Side-chain preferences of a nanobody directed at a PqqD family protein

The site considered here, on a PqqD family protein from Eubacteriales, mixes hydrophobic and aromatic side chains with acidic and basic ones on a largely helical surface. A binder must cover the nonpolar parts while finding partners for the polar groups it takes out of water. All structures are modelled, and effects on binding are judged by computation rather than measurement.

Target sequence: MHMPNCFYIDGVKSLIFRQEENCYITFDPINLEFIRLNYIGAEILYCISLNMSYDKMVDYFIEKYCIESDIVKKDIIQFLDGYSCNVLIQEKLSELNFNTILGINI

Starting nanobody sequence: EVQLVESGGGLVQAGGSLRLSCAASGSISRIIIMGWYRQAPGKQRVVVASIDSDGDTFYSNSVKGRFTISRDNAKNTVYLQMNSLKPEDTAVYYCWLRDEGGDKYWGQGTQVTVSS

Structure prediction before any mutation:
């Protein structure tokens, strides 16, 4: 989908994502460093910023990239599991039905 | 309320062409992706083609090189140009779109029948 130059997710803190060239950059307030996100990782987080539920996000990625729902689910889980700031948006992720994914990250 | 109106279906001989159109109307949030599914008799509904808001396109392997999806953002309309039609392309073709909240809307379907 068309992604804005800047978007944010409200959580424990507002996480801000800014486009630079072919990636997005965000500040990690836990580790005090900048994170570079590829397009797919940024697209997952942008879907979250739009309040897209887990099931709707899976269907969107199947529809756009075709096709294996199990692959899409694994890729979303792997990205969110590896995203160090997911703990700052856990309430938002719970509201969007990502609950089972984040249980593995503890 | 969002309504999708499909047109362009019908009967065509093998090797022929059809162009499907789907116009979206009503109170539409920003559309992030549009596309076509088809359902052949006795089979599950499958993705045919999709086009996102950046104009990126996807095609199922069975239609690559024969079908072209396009959109007119000013009219909220998606098109499917179907060339080199085969009897196996016979199906009900459904237009769909997804808005920025992830909500999906469907058309009523249009029958495409390809005779040998």
């Amino acid at each position: 989908m068309h992604m804005p130059n800047c978007f944010y997710i409200d959580g424990v803190k507002s996480l801000i994502f800014r486009q630079e060239e072919n990636c997005y950059i965000t500040f990690d307030p836990i580790n005090l460093e900048f994170i570079r996100l590829n397009y797919i990782g940024a697209e997952i987080l942008y879907c979250i910023s739009l309040n897209m539920s887990y099931d709707k996000m899976v269907d969107y990625f199947i529809e756009k990239y075709c096709i294996e729902s199990d692959i899409v689910k694994k890729d979303i889980i792997q990205f969110l599991d590896g995203y160090s700031c997911n703990v700052l948006i856990q309430e938002k992720l719970s509201e969007l039905n990502f609950n089972t994914i984040l249980g593995i990250n503890i | 309320e969002v309504q999708l109106v499909e047109s362009g279906g019908g009967l065509v001989q093998a090797g022929g062409s059809l162009r499907l159109s789907c116009a979206a109307s009503g109170s539409i949030s920003r559309i992030i992706i549009m596309g076509w599914y088809r359902q052949a008799p006795g089979k599950q509904r499958v993705v045919v083609a999709s086009i996102d808001s950046d104009g990126d396109t996807f095609y199922s392997n069975s239609v690559k090189g024969r079908f072209t999806i396009s959109r007119d953002n000013a009219k909220n309309t998606v098109y499917l140009q179907m060339n080199s039609l085969k009897p196996e392309d016979t199906a009900v073709y459904y237009c769909w779109l997804r808005d920025e909240g992830g909500d999906k809307y469907w058309g009523q379907g249009t029958q495409v029948t390809v005779s040998s």

Numbering runs sequentially along each chain, not by an antibody convention. Mutations are always in the nanobody, mostly in its binding loops, CDR1 to CDR3. Each candidate is made from and compared with the current lead, initially the starting design.

The first candidate changes isoleucine 33 to arginine in CDR1 and arginine 98 to tyrosine in CDR3. Ile33 lies against target Tyr60, Glu63 and Lys64, while Arg98 touches Tyr60 and forms a salt bridge with Glu63. The candidate ranks lower and has no reliable pose. Added positive charge near Lys64 or the lost salt bridge could be responsible.

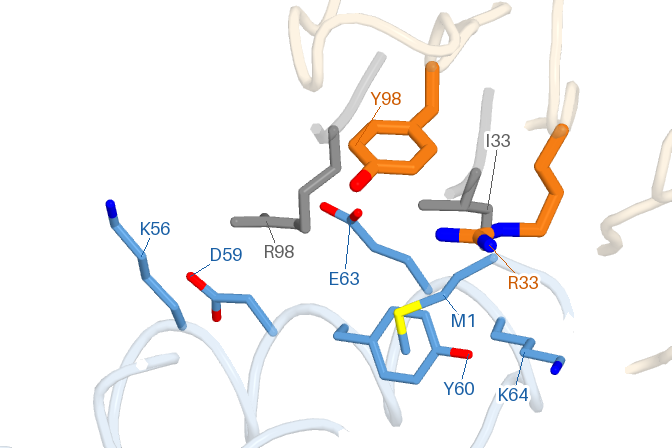
Isoleucine 33 to arginine and arginine 98 to tyrosine near target Tyr60, Glu63 and Lys64, with old side chains gray, new ones orange and target residues blue. Here and below, any dashes link polar atoms that lie close in one sampled model; only those that persist from model to model count as bonds in the text.

Aspartate 52 to arginine in CDR2 is paired with aspartate 103 to glutamate in CDR3. Asp52 hydrogen-bonds to the backbone of target Met1 and forms a salt bridge with Lys64; Asp103 forms one with target Lys56. The calculation strongly disfavors the pair and finds no convincing complex. Charge reversal beside Lys64 is the likelier cause, since glutamate keeps the charge at 103.

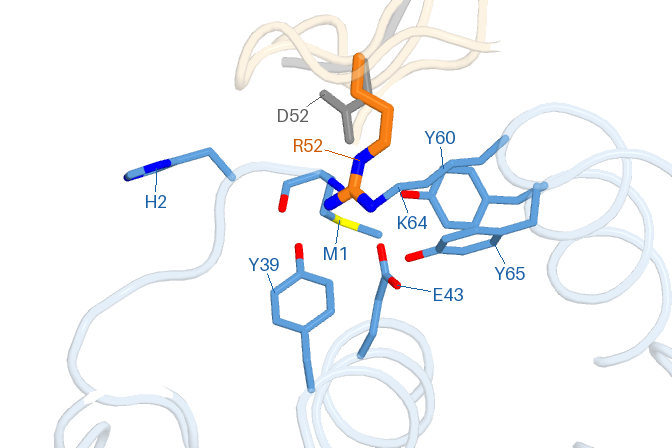
Aspartate 52 to arginine, overlaid on the earlier pose, with target Met1, His2 and Lys64.

Another candidate combines phenylalanine 58 to tyrosine in CDR2 with arginine 98 to tryptophan. Phe58 rests on target Lys64 and Tyr65, and Arg98 contacts Tyr60 and Glu63. It scores above the starting design and becomes the current lead. Tyr58 keeps the same partners, while Trp98 spreads over target Met52, Lys56, Asp59 and Tyr60 and hydrogen-bonds to Glu63. Nanobody Val47, in the framework, joins the interface, although Arg30, Ser50 and Asp52 lose hydrogen bonds. The indole's combination of a broad face and an NH donor plausibly helps, but neither mutation is tested alone.

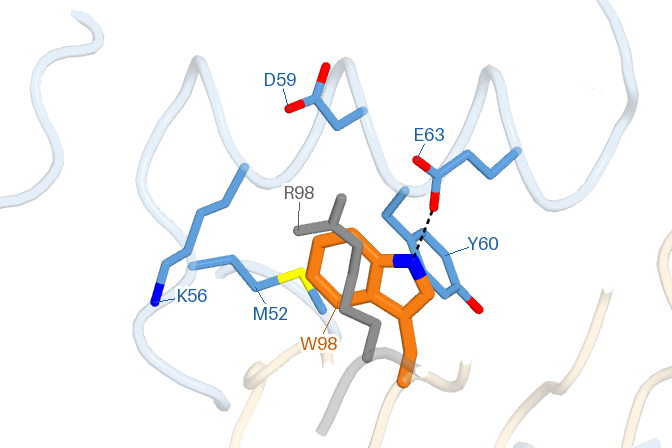
Arginine 98 to tryptophan with target Met52, Lys56, Asp59, Tyr60 and Glu63.

Isoleucine 33 to leucine comes with glycine 102 to arginine in CDR3. Ile33 now touches only target Lys64, and Gly102 grazes Leu50, Met52 and Lys56. The pair is predicted to boost binding, and both mutations are carried forward. Leu33 reaches Tyr60 as well as Lys64. Arg102 lies along target Leu50, Met52 and Tyr60, with a backbone hydrogen bond to Lys56. Both appear to cover nonpolar surface that was underused.

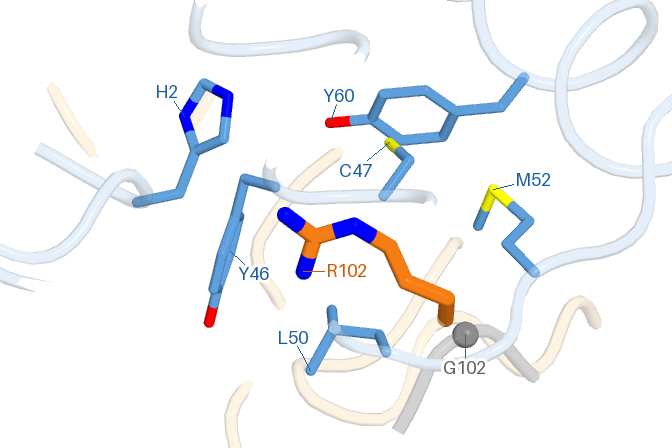
Glycine 102 to arginine with target Leu50, Met52 and Tyr60.

Tyrosine 58 to asparagine is tried alongside aspartate 103 to glutamate. Tyr58 sits against target Lys64 and Tyr65, and Asp103 pairs with Lys56. The ranking is essentially unchanged, and the current lead stays. Asn58 hydrogen-bonds to the Lys64 backbone and touches Tyr65 and Cys66, Glu103 retains the salt bridge, and nanobody Ser53 gains a hydrogen bond to target His2. Polar contacts may compensate for the missing ring. The tolerance of Glu103 here also casts further suspicion on Arg52 in the earlier candidate.

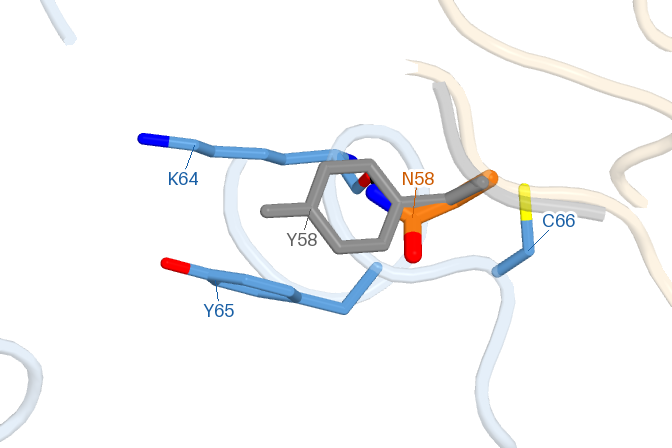
Tyrosine 58 to asparagine with target Lys64, Tyr65 and Cys66.

The next mutations are tryptophan 98 to arginine and arginine 102 to asparagine. Trp98 covers target Lys56, Asp59 and Tyr60 and hydrogen-bonds to Glu63; Arg102 spans Leu50, Met52 and Tyr60 and bonds to Lys56. This candidate scores below the current lead. Arg98 restores the Glu63 salt bridge but otherwise touches only Tyr60, Asn102 reaches only Met52, and nanobody Asp103 loses its salt bridge. The recovered ion pair apparently cannot repay the lost contacts.

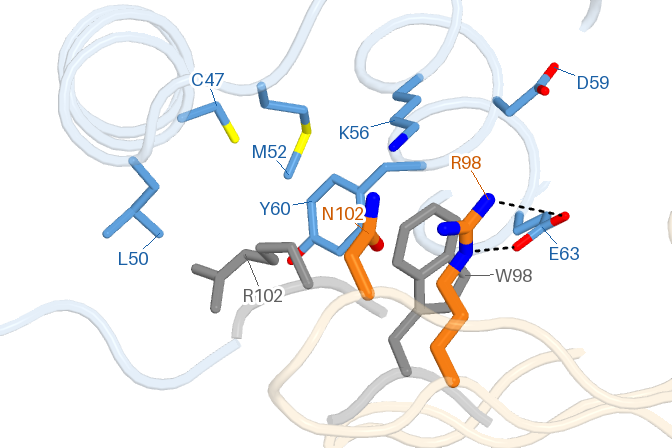
Tryptophan 98 to arginine and arginine 102 to asparagine with target Leu50, Met52, Tyr60 and Glu63.

Leucine 33 to valine and tyrosine 58 to isoleucine alter residues flanking target Lys64, with Leu33 also touching Tyr60 and Tyr58 touching Tyr65. The result ranks much lower, without a dependable pose. Valine may be too short to reach Tyr60, and isoleucine offers neither a ring nor asparagine's polar group.

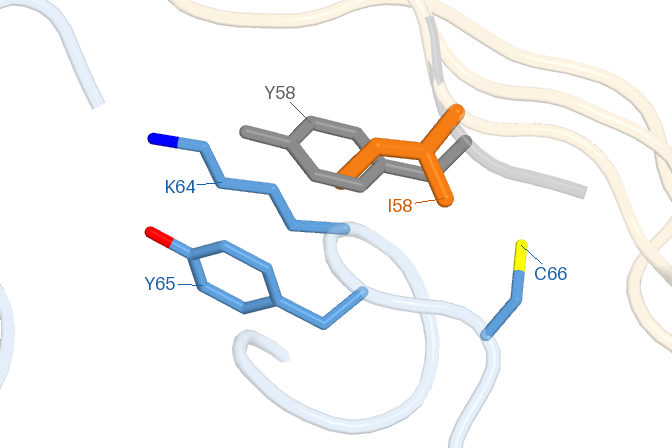
Tyrosine 58 to isoleucine with target Lys64, Tyr65 and Cys66.

Within CDR2, serine 50 to lysine is combined with tyrosine 59 to arginine. Ser50 nestles against target Lys64 and hydrogen-bonds to its backbone, whereas Tyr59 only brushes Cys66. Predicted binding diminishes sharply, and no trustworthy complex emerges. A long cationic chain probably fits poorly so close to the target backbone, though Arg59 may contribute.

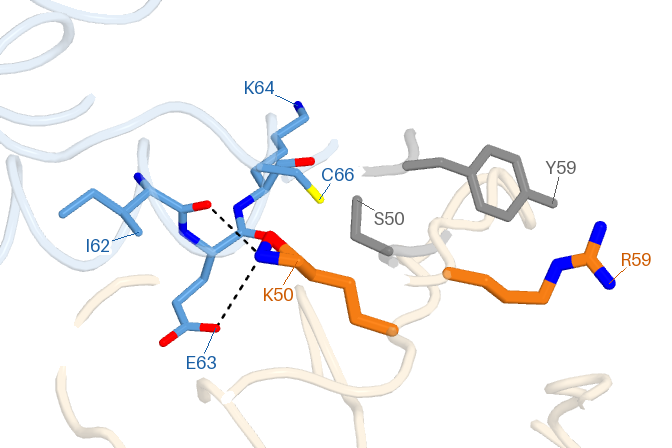
Serine 50 to lysine and tyrosine 59 to arginine with target Glu63, Lys64 and Cys66.

Serine 50 to threonine and tyrosine 59 to tryptophan revisit the same contacts with target Lys64 and Cys66. This candidate also scores far below the current lead, with its placement uncertain. Threonine keeps a hydroxyl, so its extra methyl group or the bulkier ring at 59 may be the obstacle.

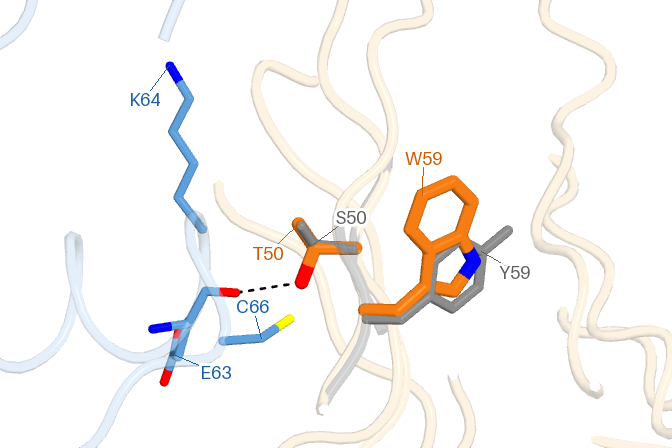
Serine 50 to threonine and tyrosine 59 to tryptophan with target Glu63, Lys64 and Cys66.

In CDR3, arginine 102 to tyrosine accompanies lysine 104 to tyrosine. Arg102 contacts target Leu50, Met52, Lys56 and Tyr60, and Lys104 forms a salt bridge with Glu63. The calculation strongly favors this candidate, making it the current lead. Tyr102 keeps the arginine's contacts, adds target Tyr46 and Cys47, and hydrogen-bonds to His2 and Glu43. Tyr104 lies against Glu63 and hydrogen-bonds to it. The Asp103 salt bridge disappears, as does Tyr58's contact with Lys64. Tyrosine seems suited to position 102 because its ring fills a nonpolar patch while its hydroxyl reaches polar partners, although Tyr104 may share the credit.

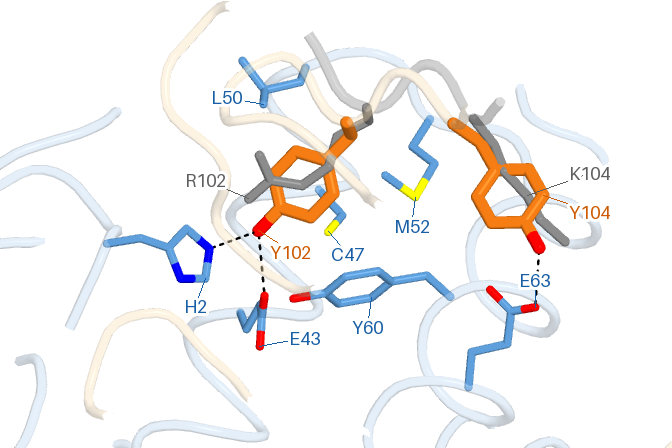
Arginine 102 to tyrosine and lysine 104 to tyrosine with target His2, Glu43, Leu50, Tyr60 and Glu63.

Tyrosine 58 to methionine is then tested with tryptophan 98 to methionine. Tyr58 touches target Tyr65, while Trp98 touches Lys56 and Tyr60 and hydrogen-bonds to Glu63. The candidate ranks far lower and cannot be placed with confidence. Flexible methionine lacks both a flat face and a donor for Glu63, which may explain the drop.

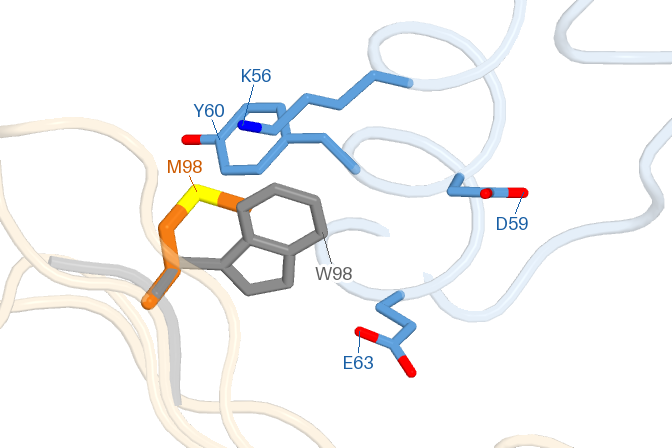
Tryptophan 98 to methionine, overlaid on the earlier pose, with target Lys56, Tyr60 and Glu63.

Arginine 30 to aspartate and leucine 33 to isoleucine both fall in CDR1, where Arg30 touches target His2 and Leu33 touches Tyr60 and Lys64. Together they are predicted to diminish binding greatly. The pose shifts, Asp30 makes no stable contact, and Ile33 keeps only Lys64. Nanobody Tyr102 loses its links to target His2, Glu43 and Cys47, suggesting that CDR1 helps position CDR3.

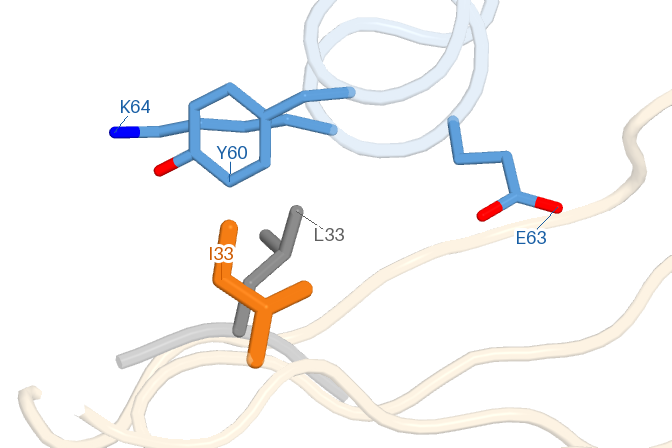
Leucine 33 to isoleucine with target Tyr60, Glu63 and Lys64.

Tyrosine 102 to threonine and tyrosine 104 to leucine replace the ring lodged among target Tyr46, Leu50, Met52 and Tyr60 and the one bonded to Glu63. The pair is heavily disfavored by the calculation. The nanobody adopts a different pose, with Thr102 on target Cys6 and Ile16 and Leu104 on Phe34. At least one of the tyrosines therefore seems to anchor the previous arrangement.

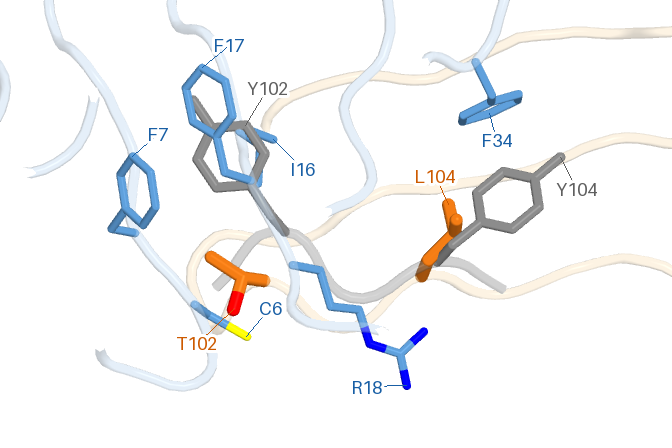
Tyrosine 102 to threonine and tyrosine 104 to leucine, with the old binder overlaid on the new pose, near target Cys6, Ile16 and Phe34.

Arginine 30 to phenylalanine is paired with serine 50 to alanine. Arg30 contacts target His2, and Ser50 bonds to the Lys64 backbone. The candidate falls far below the current lead and yields no credible pose. Alanine adds no bulk, so the missing hydroxyl may matter, unless Phe30 is responsible.

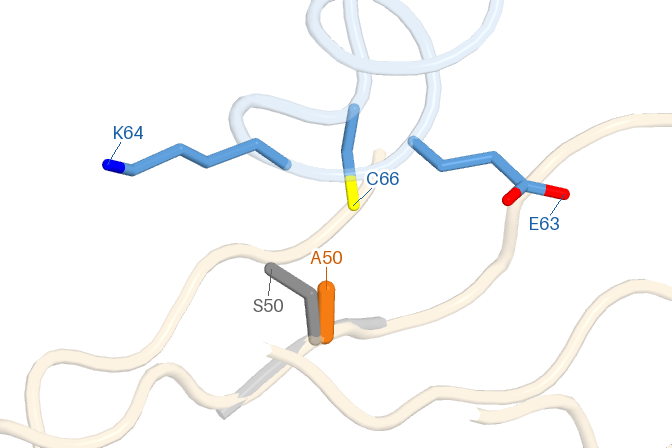
Serine 50 to alanine, overlaid on the earlier pose, with target Glu63, Lys64 and Cys66.

Serine 50 to methionine and tyrosine 59 to tryptophan again affect the hydrogen bond to target Lys64 and the glancing contact with Cys66. They rank much lower, with the pose unresolved. Position 50 may need both small size and a hydroxyl, but none of its replacements is tested alone.

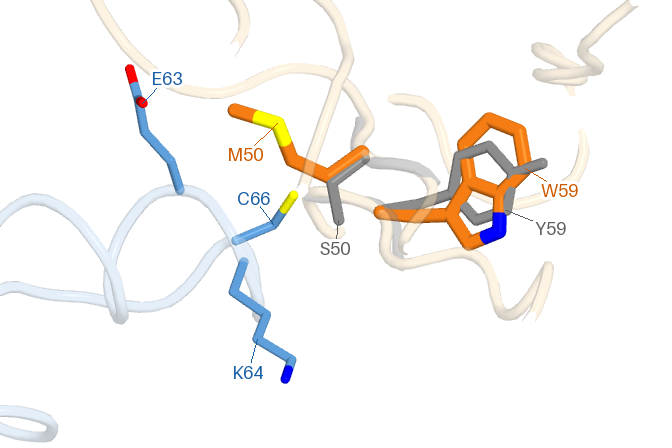
Serine 50 to methionine and tyrosine 59 to tryptophan, overlaid on the earlier pose, with target Glu63, Lys64 and Cys66.

Leucine 33 to threonine is combined with tyrosine 104 to valine. Leu33 lies on target Tyr60 and Lys64, and Tyr104 hydrogen-bonds to Glu63. A large loss of binding is predicted, and no reliable complex forms. Both replacements are probably too short to maintain these contacts, and valine cannot donate a side-chain hydrogen bond.

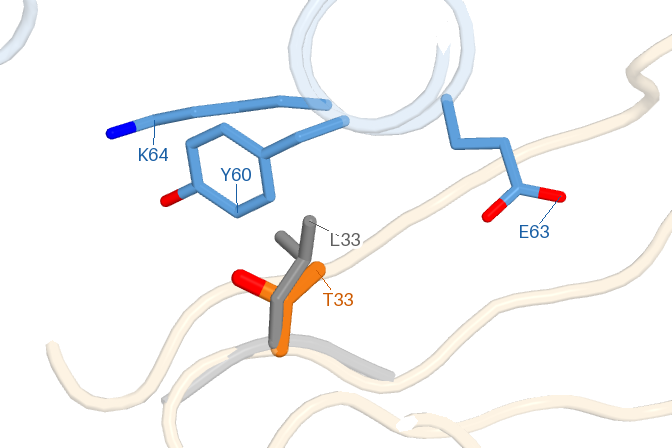
Leucine 33 to threonine, overlaid on the earlier pose, with target Tyr60, Glu63 and Lys64.

The best design overall is the candidate that introduces Tyr102 and Tyr104, while retaining Leu33, Tyr58 and Trp98. It ranks far above the start, and its interface is predicted with confidence.

Final nanobody sequence: EVQLVESGGGLVQAGGSLRLSCAASGSISRIILMGWYRQAPGKQRVVVASIDSDGDTYYSNSVKGRFTISRDNAKNTVYLQMNSLKPEDTAVYYCWLWDEGYDYYWGQGTQVTVSS

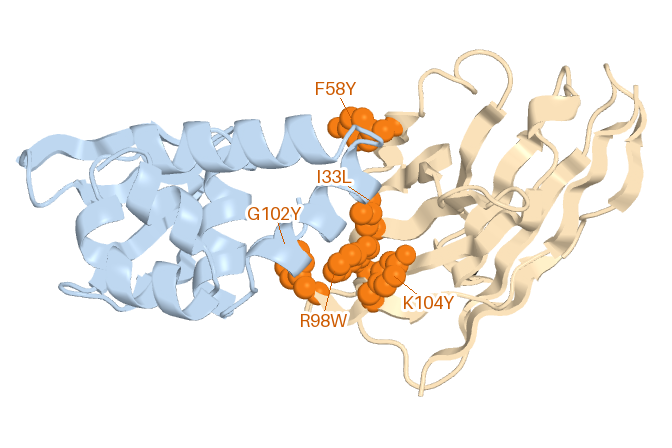
The whole final complex, with the target pale blue, the nanobody pale orange and side chains differing from the start as orange spheres.

For this target, the predictions favor CDR3 aromatics that also hydrogen-bond: tyrosine at nanobody position 102, spanning the target's Tyr46, Leu50, Met52 and Tyr60 patch and reaching His2 and Glu43, with tryptophan at 98 and tyrosine at 104 engaging target Glu63. Around target Lys64 they favor leucine at nanobody position 33 and serine at 50. Position 58 accepts tyrosine or, in one background, asparagine. Since mutations come in pairs, individual preferences remain inferences. The calculations advise against exchanging the CDR3 rings for smaller side chains, placing positive charge beside target Lys64, using short branched residues at 33 or aliphatic ones at 58, and disturbing nanobody Arg30, Ser50 or Tyr59.